Scientist: The target is a Ryr domain-containing protein from Actinomycetes, or possibly one domain of it: MAVHVDTIARVAHDANRALQLEQGDPAPSLPWDEAPRWQRNSARDGVSKALDGATPEQLHNSWCEFKLADGWAHGEVKDAARRTHPCLVPYEQLSEEQRAKDALFHAIVGALC

The starting design is this 79-residue minibinder: LTKRQSAYVVFYILIPILPKKGKRIEEFSLEEVKKLAKEFLDKNNPEFSEEDKEEIIEFILEMYKELAEELKEIRKARQ

In silico complex, binder last:
């Protein structure tokens, strides 16, 4: 089985961005080619974990663990200067909109693997 | 959303649907992709006129061609 993590990560990243736009997110992610390196690496890591069998919830938990270790905390508004993020909550407390983006990310990995 | 943004959203939603037909994403004909996109728009976006749907579908097909070409090249490089 050929694994092309970079292509999968790009498509999954841009798909998440697509749903952000549809949902009216005030701060949508940049297109893959303009996204900062940390975000591209996070997508690659998420793709690799999903290929290894991680569920959307497990991916979310891993992302939270990484952010908390990097000094981020929950806040109602995404604010890089204060290191707050509204999605730093347990998976079951995520909005339907955020769970839909996580599910699409995961489904794209399966579709392209 | 503009028509181009709508095409962008629909395109990415269609990606996980395609392989349920038993072949890889890059193996679909443009006619098959067009048919699936039209069915999606008719069901989920009845507010668009037929002319608008046709324009949206043209954008979707452009994005599909680019992805399909990239995936074909990746598989070819495996030789």
């Amino acid at each position: 089985m050929a694994v092309h993590v970079d292509t999968i990560a790009r498509v999954a990243h841009d798909a998440n961005r697509a749903l952000q736009l549809e949902q009216g997110d005030p701060a949508p992610s940049l297109p893959w080619d303009e996204a900062p390196r940390w975000q591209r690496n996070s997508a690659r890591d998420g793709v690799s974990k999903a290929l290894d069998g991680a569920t959307p919830e497990q991916l979310h938990n891993s992302w939270c663990e990484f952010k908390l270790a990097d000094g981020w905390a929950h806040g109602e508004v995404k604010d890089a200067a204060r290191r707050t993020h509204p999605c730093l909550v347990p998976y079951e407390q995520l909005s339907e909109e955020q769970r839909a983006k996580d599910a699409l990310f995961h489904a794209i990995v399966g579709a392209l693997c | 959303l503009t028509k181009r943004q709508s095409a962008y959203v629909v395109f990415y939603i269609l990606i996980p649907i395609l392989p349920k037909k038993g072949k890889r994403i890059e193996e679909f004909s443009l006619e098959e992709v067009k048919k699936l996109a039209k069915e999606f728009l008719d069901k989920n976006n009845p507010e668009f006129s037929e002319e608008d749907k046709e324009e949206i579908i043209e954008f979707i097909l452009e994005m599909y061609k680019e992805l399909a070409e990239e995936l074909k090249e990746i598989r070819k490089a495996r030789q």

Where does it sit on the target?

Colleague: The structures here are modelled complexes, and every binding outcome is a prediction drawn from them. The site is mostly helical. The binder's first helix lies across two target stretches, V11 to E22 and L104 to L112, while its third helix meets target H4, T7 and R10. Each variant is compared with the baseline, the best design up to that point.

Scientist: What happens with E to N at position 70 and L to Y at position 71, in the third helix?

Colleague: The variant scores far below the baseline. Binder E70 has a hydrogen bond to target T7 and a salt bridge to R10, while binder L71 grazes target H4, T7 and L112. After the edits, the binder cannot be placed reliably. Lost charge or added bulk could be responsible.

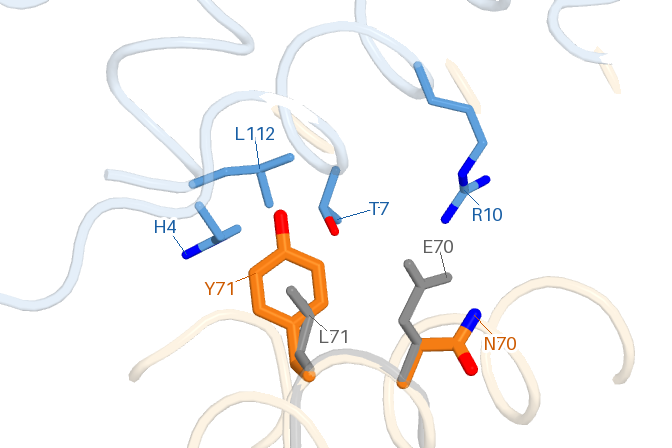
E to N at position 70 and L to Y at position 71, laid onto the earlier pose, with old side chains gray, new ones orange and target H4, T7, R10 and L112 blue. Each close-up shows one of several predicted models, with close polar atoms joined by dashes; the text counts only contacts that most of the models share.

Scientist: And Y to V at position 12, in the first helix?

Colleague: The modelled interface deteriorates sharply. The tyrosine covers target V11, D14, A15 and A18, whereas valine reaches only A15. Binder Y8 also loses its hydrogen bond to the target D14 backbone and its contact with L21, so the large ring probably helps seat its neighbours too.

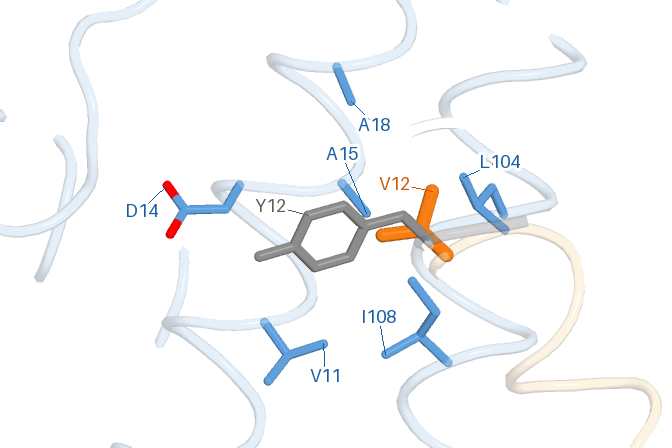
Y to V at position 12, with target V11, D14, A15 and A18.

Scientist: How about L to I at position 67 with L to T at position 71?

Colleague: That pair is predicted to bind much more weakly. These third-helix leucines only brush the target, L67 at target R10 and V11, yet the variant has no dependable binding mode. Both replacements branch at the beta carbon, which helices tolerate less well, so the binder's own structure may suffer.

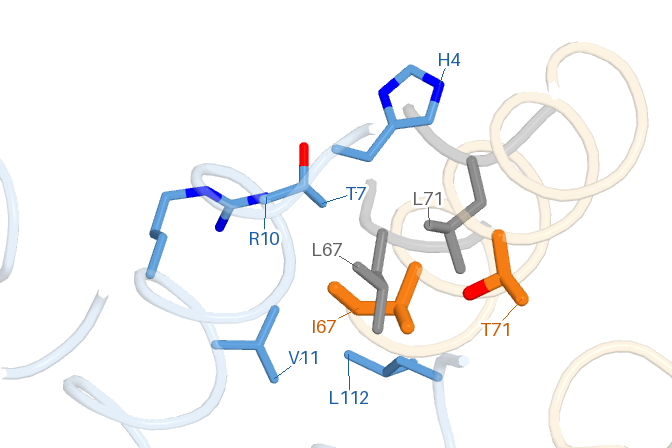
L to I at position 67 and L to T at position 71, with target H4, T7, R10, V11 and L112.

Scientist: What does I to N at position 13 do?

Colleague: It is expected to reduce affinity greatly. The isoleucine, in the first helix, rests against target L19, and with asparagine the complex becomes uncertain. A short, neutral amide may give up that nonpolar contact without supplying another interaction.

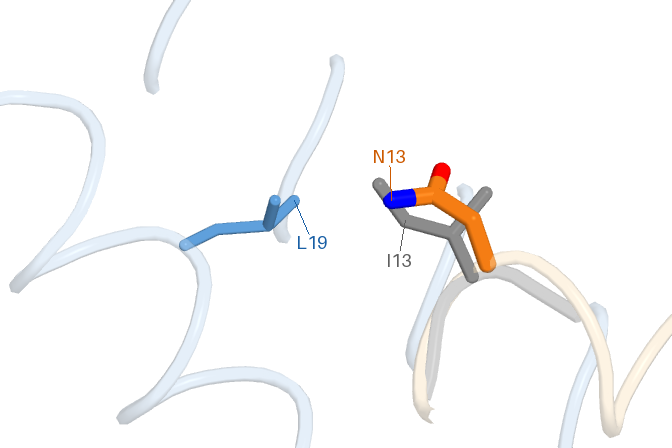
I to N at position 13, laid onto the earlier pose beside target L19.

Scientist: And V to H at position 9, a turn away?

Colleague: This is predicted to be strongly deleterious. Valine fits against target A18 and E22, while the histidine variant finds no convincing placement. Its larger, more polar ring may not fit where the helices approach closely.

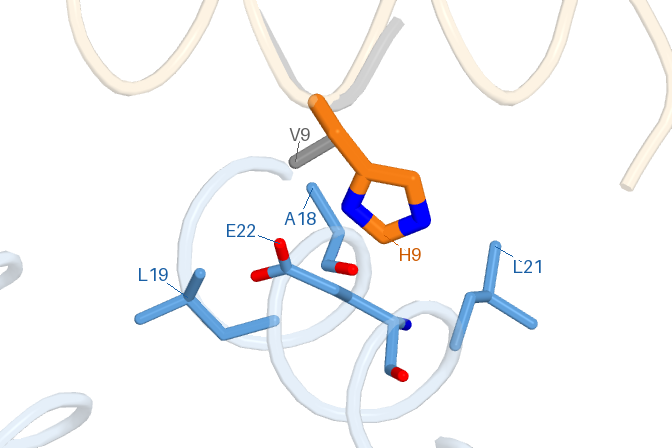
V to H at position 9, laid onto the earlier pose near target A18, L19, L21 and E22.

Scientist: What about P to S at position 19, further along that helix?

Colleague: The modelled interface improves, and this variant becomes the baseline. Serine keeps the proline's contact with target A111, and binder P16 now also meets target I108. Removing a proline may let the helix settle more comfortably against this nonpolar patch.

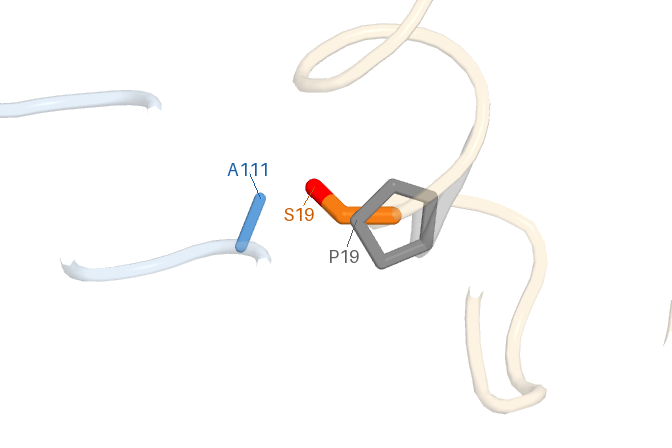
P to S at position 19, beside target A111.

Scientist: With S19 carried forward, how does E to W at position 70 fare?

Colleague: It scores far lower. Tryptophan cannot reproduce the glutamate's pairing with target T7 and R10, and no trustworthy complex emerges. Since this edit stands alone, it points to position 70 itself as important.

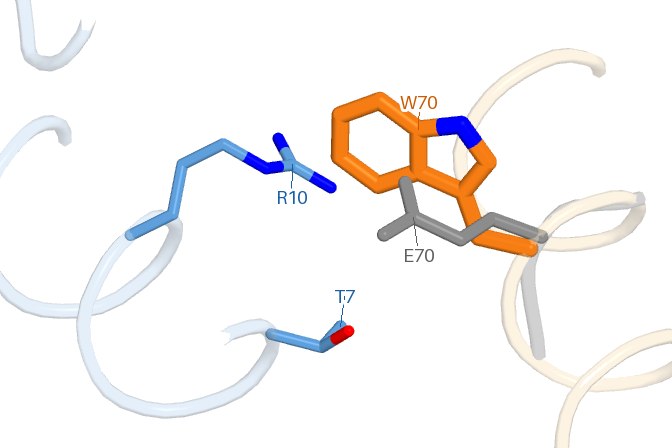
E to W at position 70, laid onto the earlier pose with target T7 and R10.

Scientist: And E to L at position 70?

Colleague: Predicted binding is again much weaker. Leucine makes no lasting target contact and the binder shifts, separating its L1 from target L21 and its I25 from target L112. Leucine suits helices and is smaller than tryptophan, so the likely common problem is the missing carboxylate.

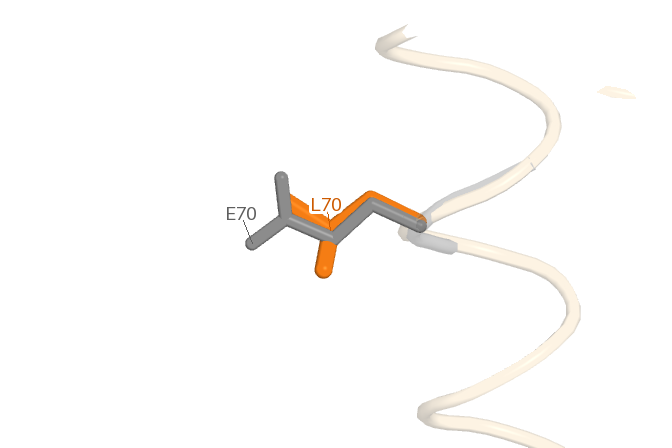
E to L at position 70, with the old binder laid onto the new pose.

Scientist: Back in the first helix, what comes of I to Y at position 15?

Colleague: The modelled interface deteriorates badly. Isoleucine lies against target I108, but with tyrosine the binder's position is unresolved. A long ring with a polar tip may crowd this hydrophobic surface.

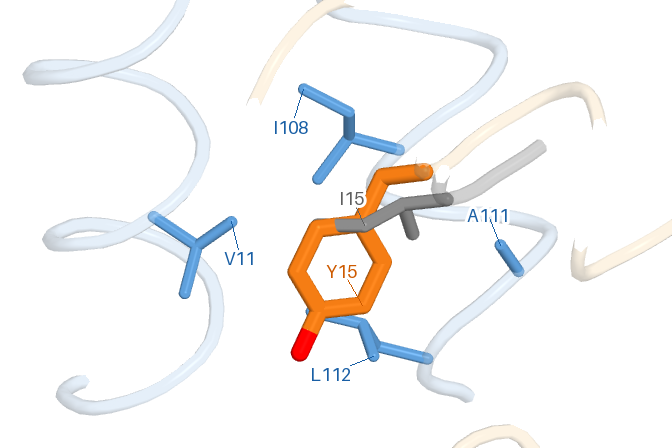
I to Y at position 15, with target V11, I108, A111 and L112.

Scientist: And I to V at position 15?

Colleague: That too scores far below the baseline. Valine is just one carbon smaller, yet there is no longer a reliable complex in which to trace the contact with target I108. Alongside the tyrosine result, this suggests a narrow tolerance for size and shape.

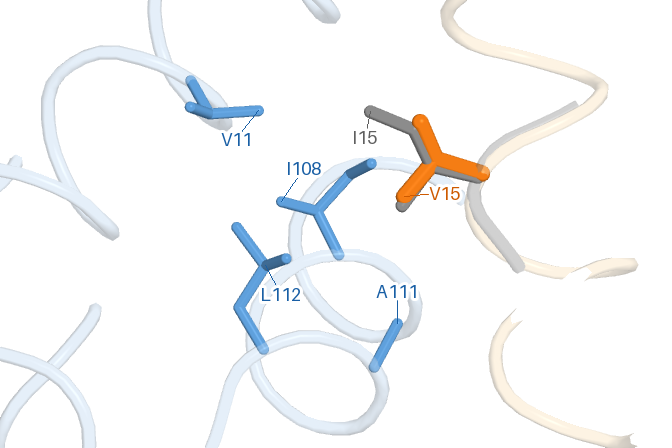
I to V at position 15, laid onto the earlier pose near target V11, I108, A111 and L112.

Scientist: What about Y to L at position 12?

Colleague: A large loss of affinity is expected. Where tyrosine spans target V11, D14 and A15, leucine retains only A15. Binder Y8 again loses its hydrogen bond to target D14, along with its packing against A18 and L21. Hydrophobicity alone apparently cannot replace the ring's reach.

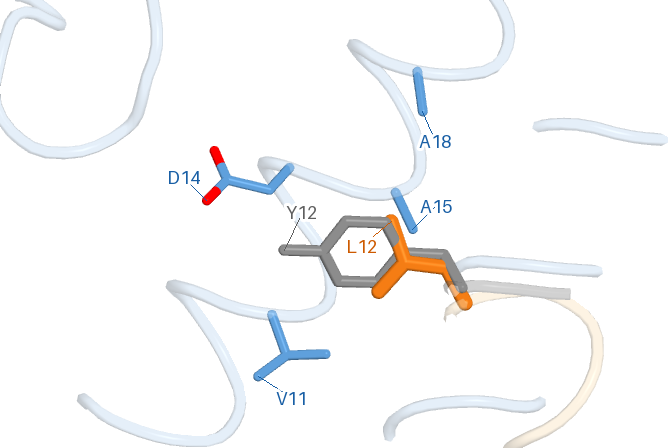
Y to L at position 12, with target V11, D14, A15 and A18.

Scientist: How does R to Q at position 78, near the binder's C terminus, compare?

Colleague: It is predicted to bind more tightly, so Q78 joins S19 in the baseline. Arginine leans on target M1, whereas glutamine just skims target H4. These contacts do not explain the gain.

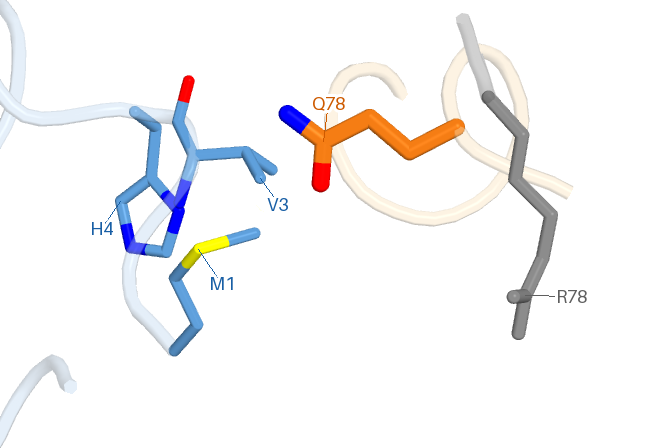
R to Q at position 78, with target M1, V3 and H4.

Scientist: What about Y to E at position 8 together with I to K at position 13?

Colleague: The pair is predicted to be beneficial, and both edits enter the baseline. Tyrosine has hydrogen bonds to target R17 and the D14 backbone and lies against A18 and L21; glutamate merely grazes A18. At binder position 13, faint contacts with target L19 and L104 give way to a salt bridge with E22. Packing also rearranges: binder Y12 gains target A18 and I108, binder I15 moves from target I108 to L112, and binder P16 leaves I108.

Lysine has the length and charge to pair with target E22, which may be why it is accepted where asparagine is not. Still, neither edit appears alone, so neither can take the credit.

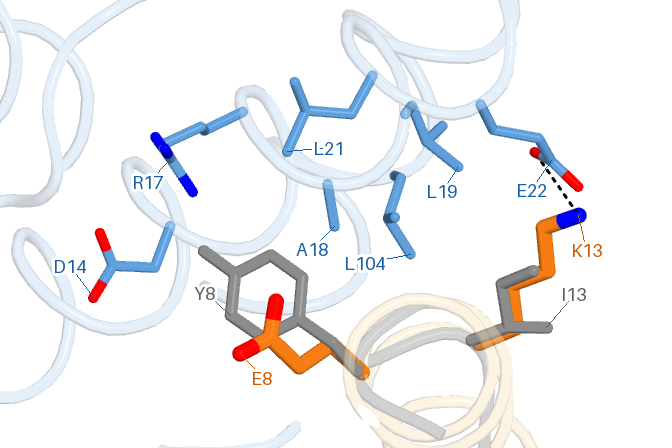
Y to E at position 8 and I to K at position 13, with target D14, R17, A18, L19, L21, E22 and L104.

Scientist: And E to K at position 62, in the third helix?

Colleague: It is predicted to be roughly neutral, and the baseline keeps E62. Neither side chain engages the target consistently, which probably explains why the charge reversal is tolerated. Binder R75 gains a hydrogen bond to the target C113 backbone without evident benefit.

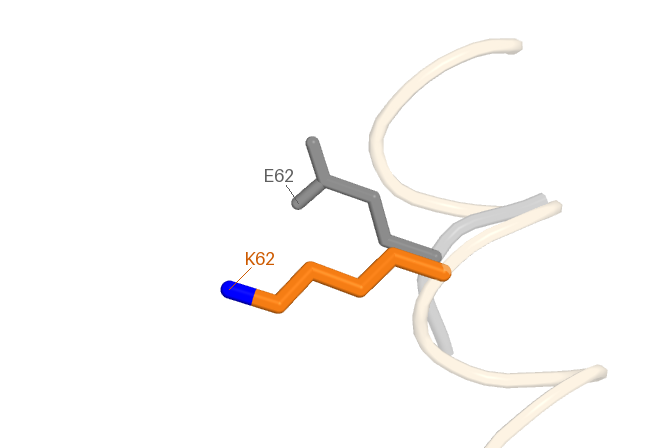
E to K at position 62, with no target residue close enough to draw.

Scientist: What follows from I to K at position 15 plus I to L at position 74?

Colleague: The variant is predicted to bind far more weakly. In the baseline, binder I15 meets target L112 and binder I74 meets target H4 and T7; afterwards, the arrangement is uncertain. A charge facing the hydrophobic patch is a plausible cause, given the other results at position 15, though the leucine may contribute.

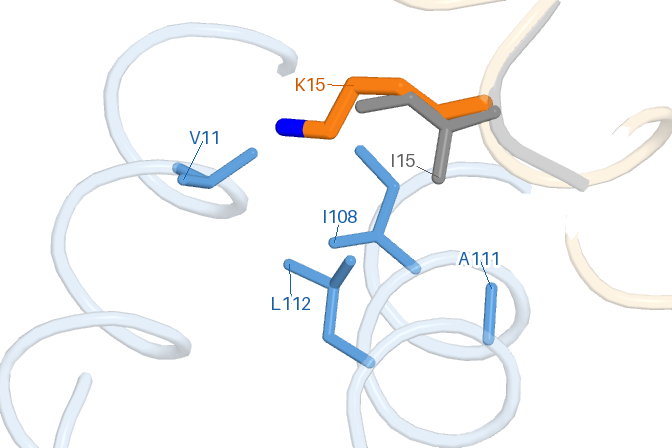
I to K at position 15, laid onto the earlier pose near target V11, I108, A111 and L112.

Scientist: How about I to K at position 25, in a loop, with R to N at position 75, in the third helix?

Colleague: This scores below the baseline. Lysine preserves the isoleucine's contacts with target A111 and L112 and adds a hydrogen bond to the C113 backbone. Asparagine loses the arginine's light contacts with target H4, L112 and C113. Either edit could carry the cost, and the added bond does not offset it.

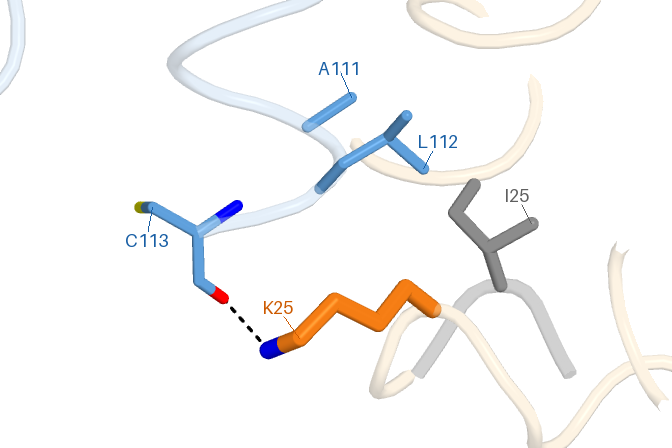
I to K at position 25, with target A111, L112 and C113.

Scientist: And Q to A at position 5, in the first helix, with I to R at position 25?

Colleague: Together they are expected to reduce affinity. Alanine drops a glancing contact with target L21, and arginine holds target L112 but loses A111. Both variants with a charge at position 25 fall short, which suggests a nonpolar preference, although each includes a second edit.

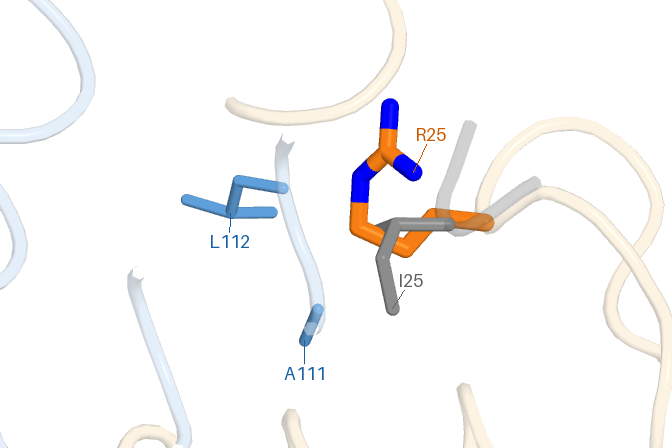
I to R at position 25, with target A111 and L112.

Scientist: What does I to V at position 74 do?

Colleague: It scores about level with the baseline, which keeps I74. Valine still reaches target H4 but no longer T7, so that bit of packing seems dispensable.

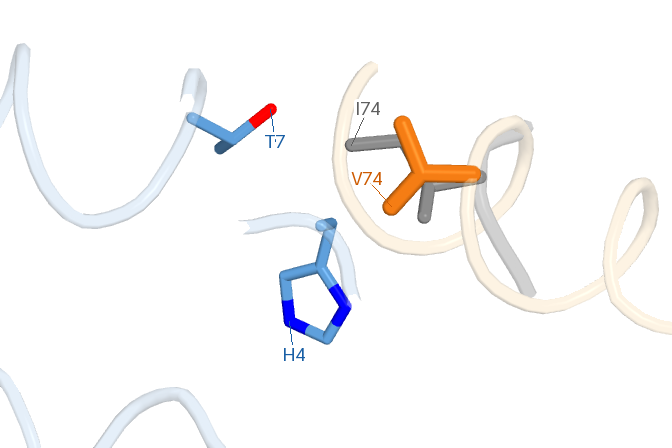
I to V at position 74, with target H4 and T7.

Scientist: Which design is best overall?

Colleague: It combines Y to E at position 8, I to K at position 13, P to S at position 19 and R to Q at position 78. It scores far above the start, and its interface is modelled with confidence. Its sequence is: LTKRQSAEVVFYKLIPILSKKGKRIEEFSLEEVKKLAKEFLDKNNPEFSEEDKEEIIEFILEMYKELAEELKEIRKAQQ

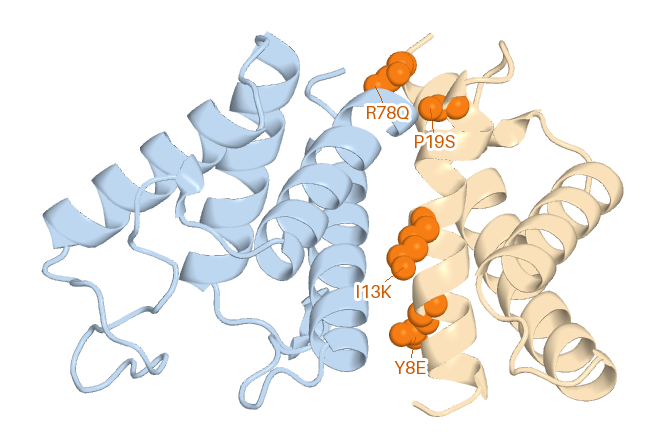
The whole final complex, with the target pale blue, the binder pale orange and side chains that differ from the start as orange spheres.

Scientist: So what does this target want from a binder?

Colleague: The predictions favor a closely fitted, largely nonpolar centre flanked by salt bridges. At binder position 12, they favor a tyrosine ring spanning target V11, D14, A15, A18 and I108. They prefer isoleucine at position 15, facing the target's I108 and L112 patch, and compact valine over histidine at position 9, against target A18 and E22. Binder P16, S19 and I25 extend the packing over target L104, A107, A111 and L112, with serine preferred to proline at position 19.

On one flank, glutamate at position 70 pairs with target T7 and R10. On the other, lysine at position 13 pairs with target E22, though it is supported only alongside binder E8. At the periphery, glutamine is favored over arginine at position 78, while position 62 tolerates lysine and position 74 valine.

The predictions argue against aliphatic replacements at position 12, resizing position 15, asparagine at position 13 and removing the carboxylate at position 70. More tentatively, since the evidence comes from paired edits, they disfavor positive charge at positions 15 and 25 and beta-branched residues at positions 67 and 71.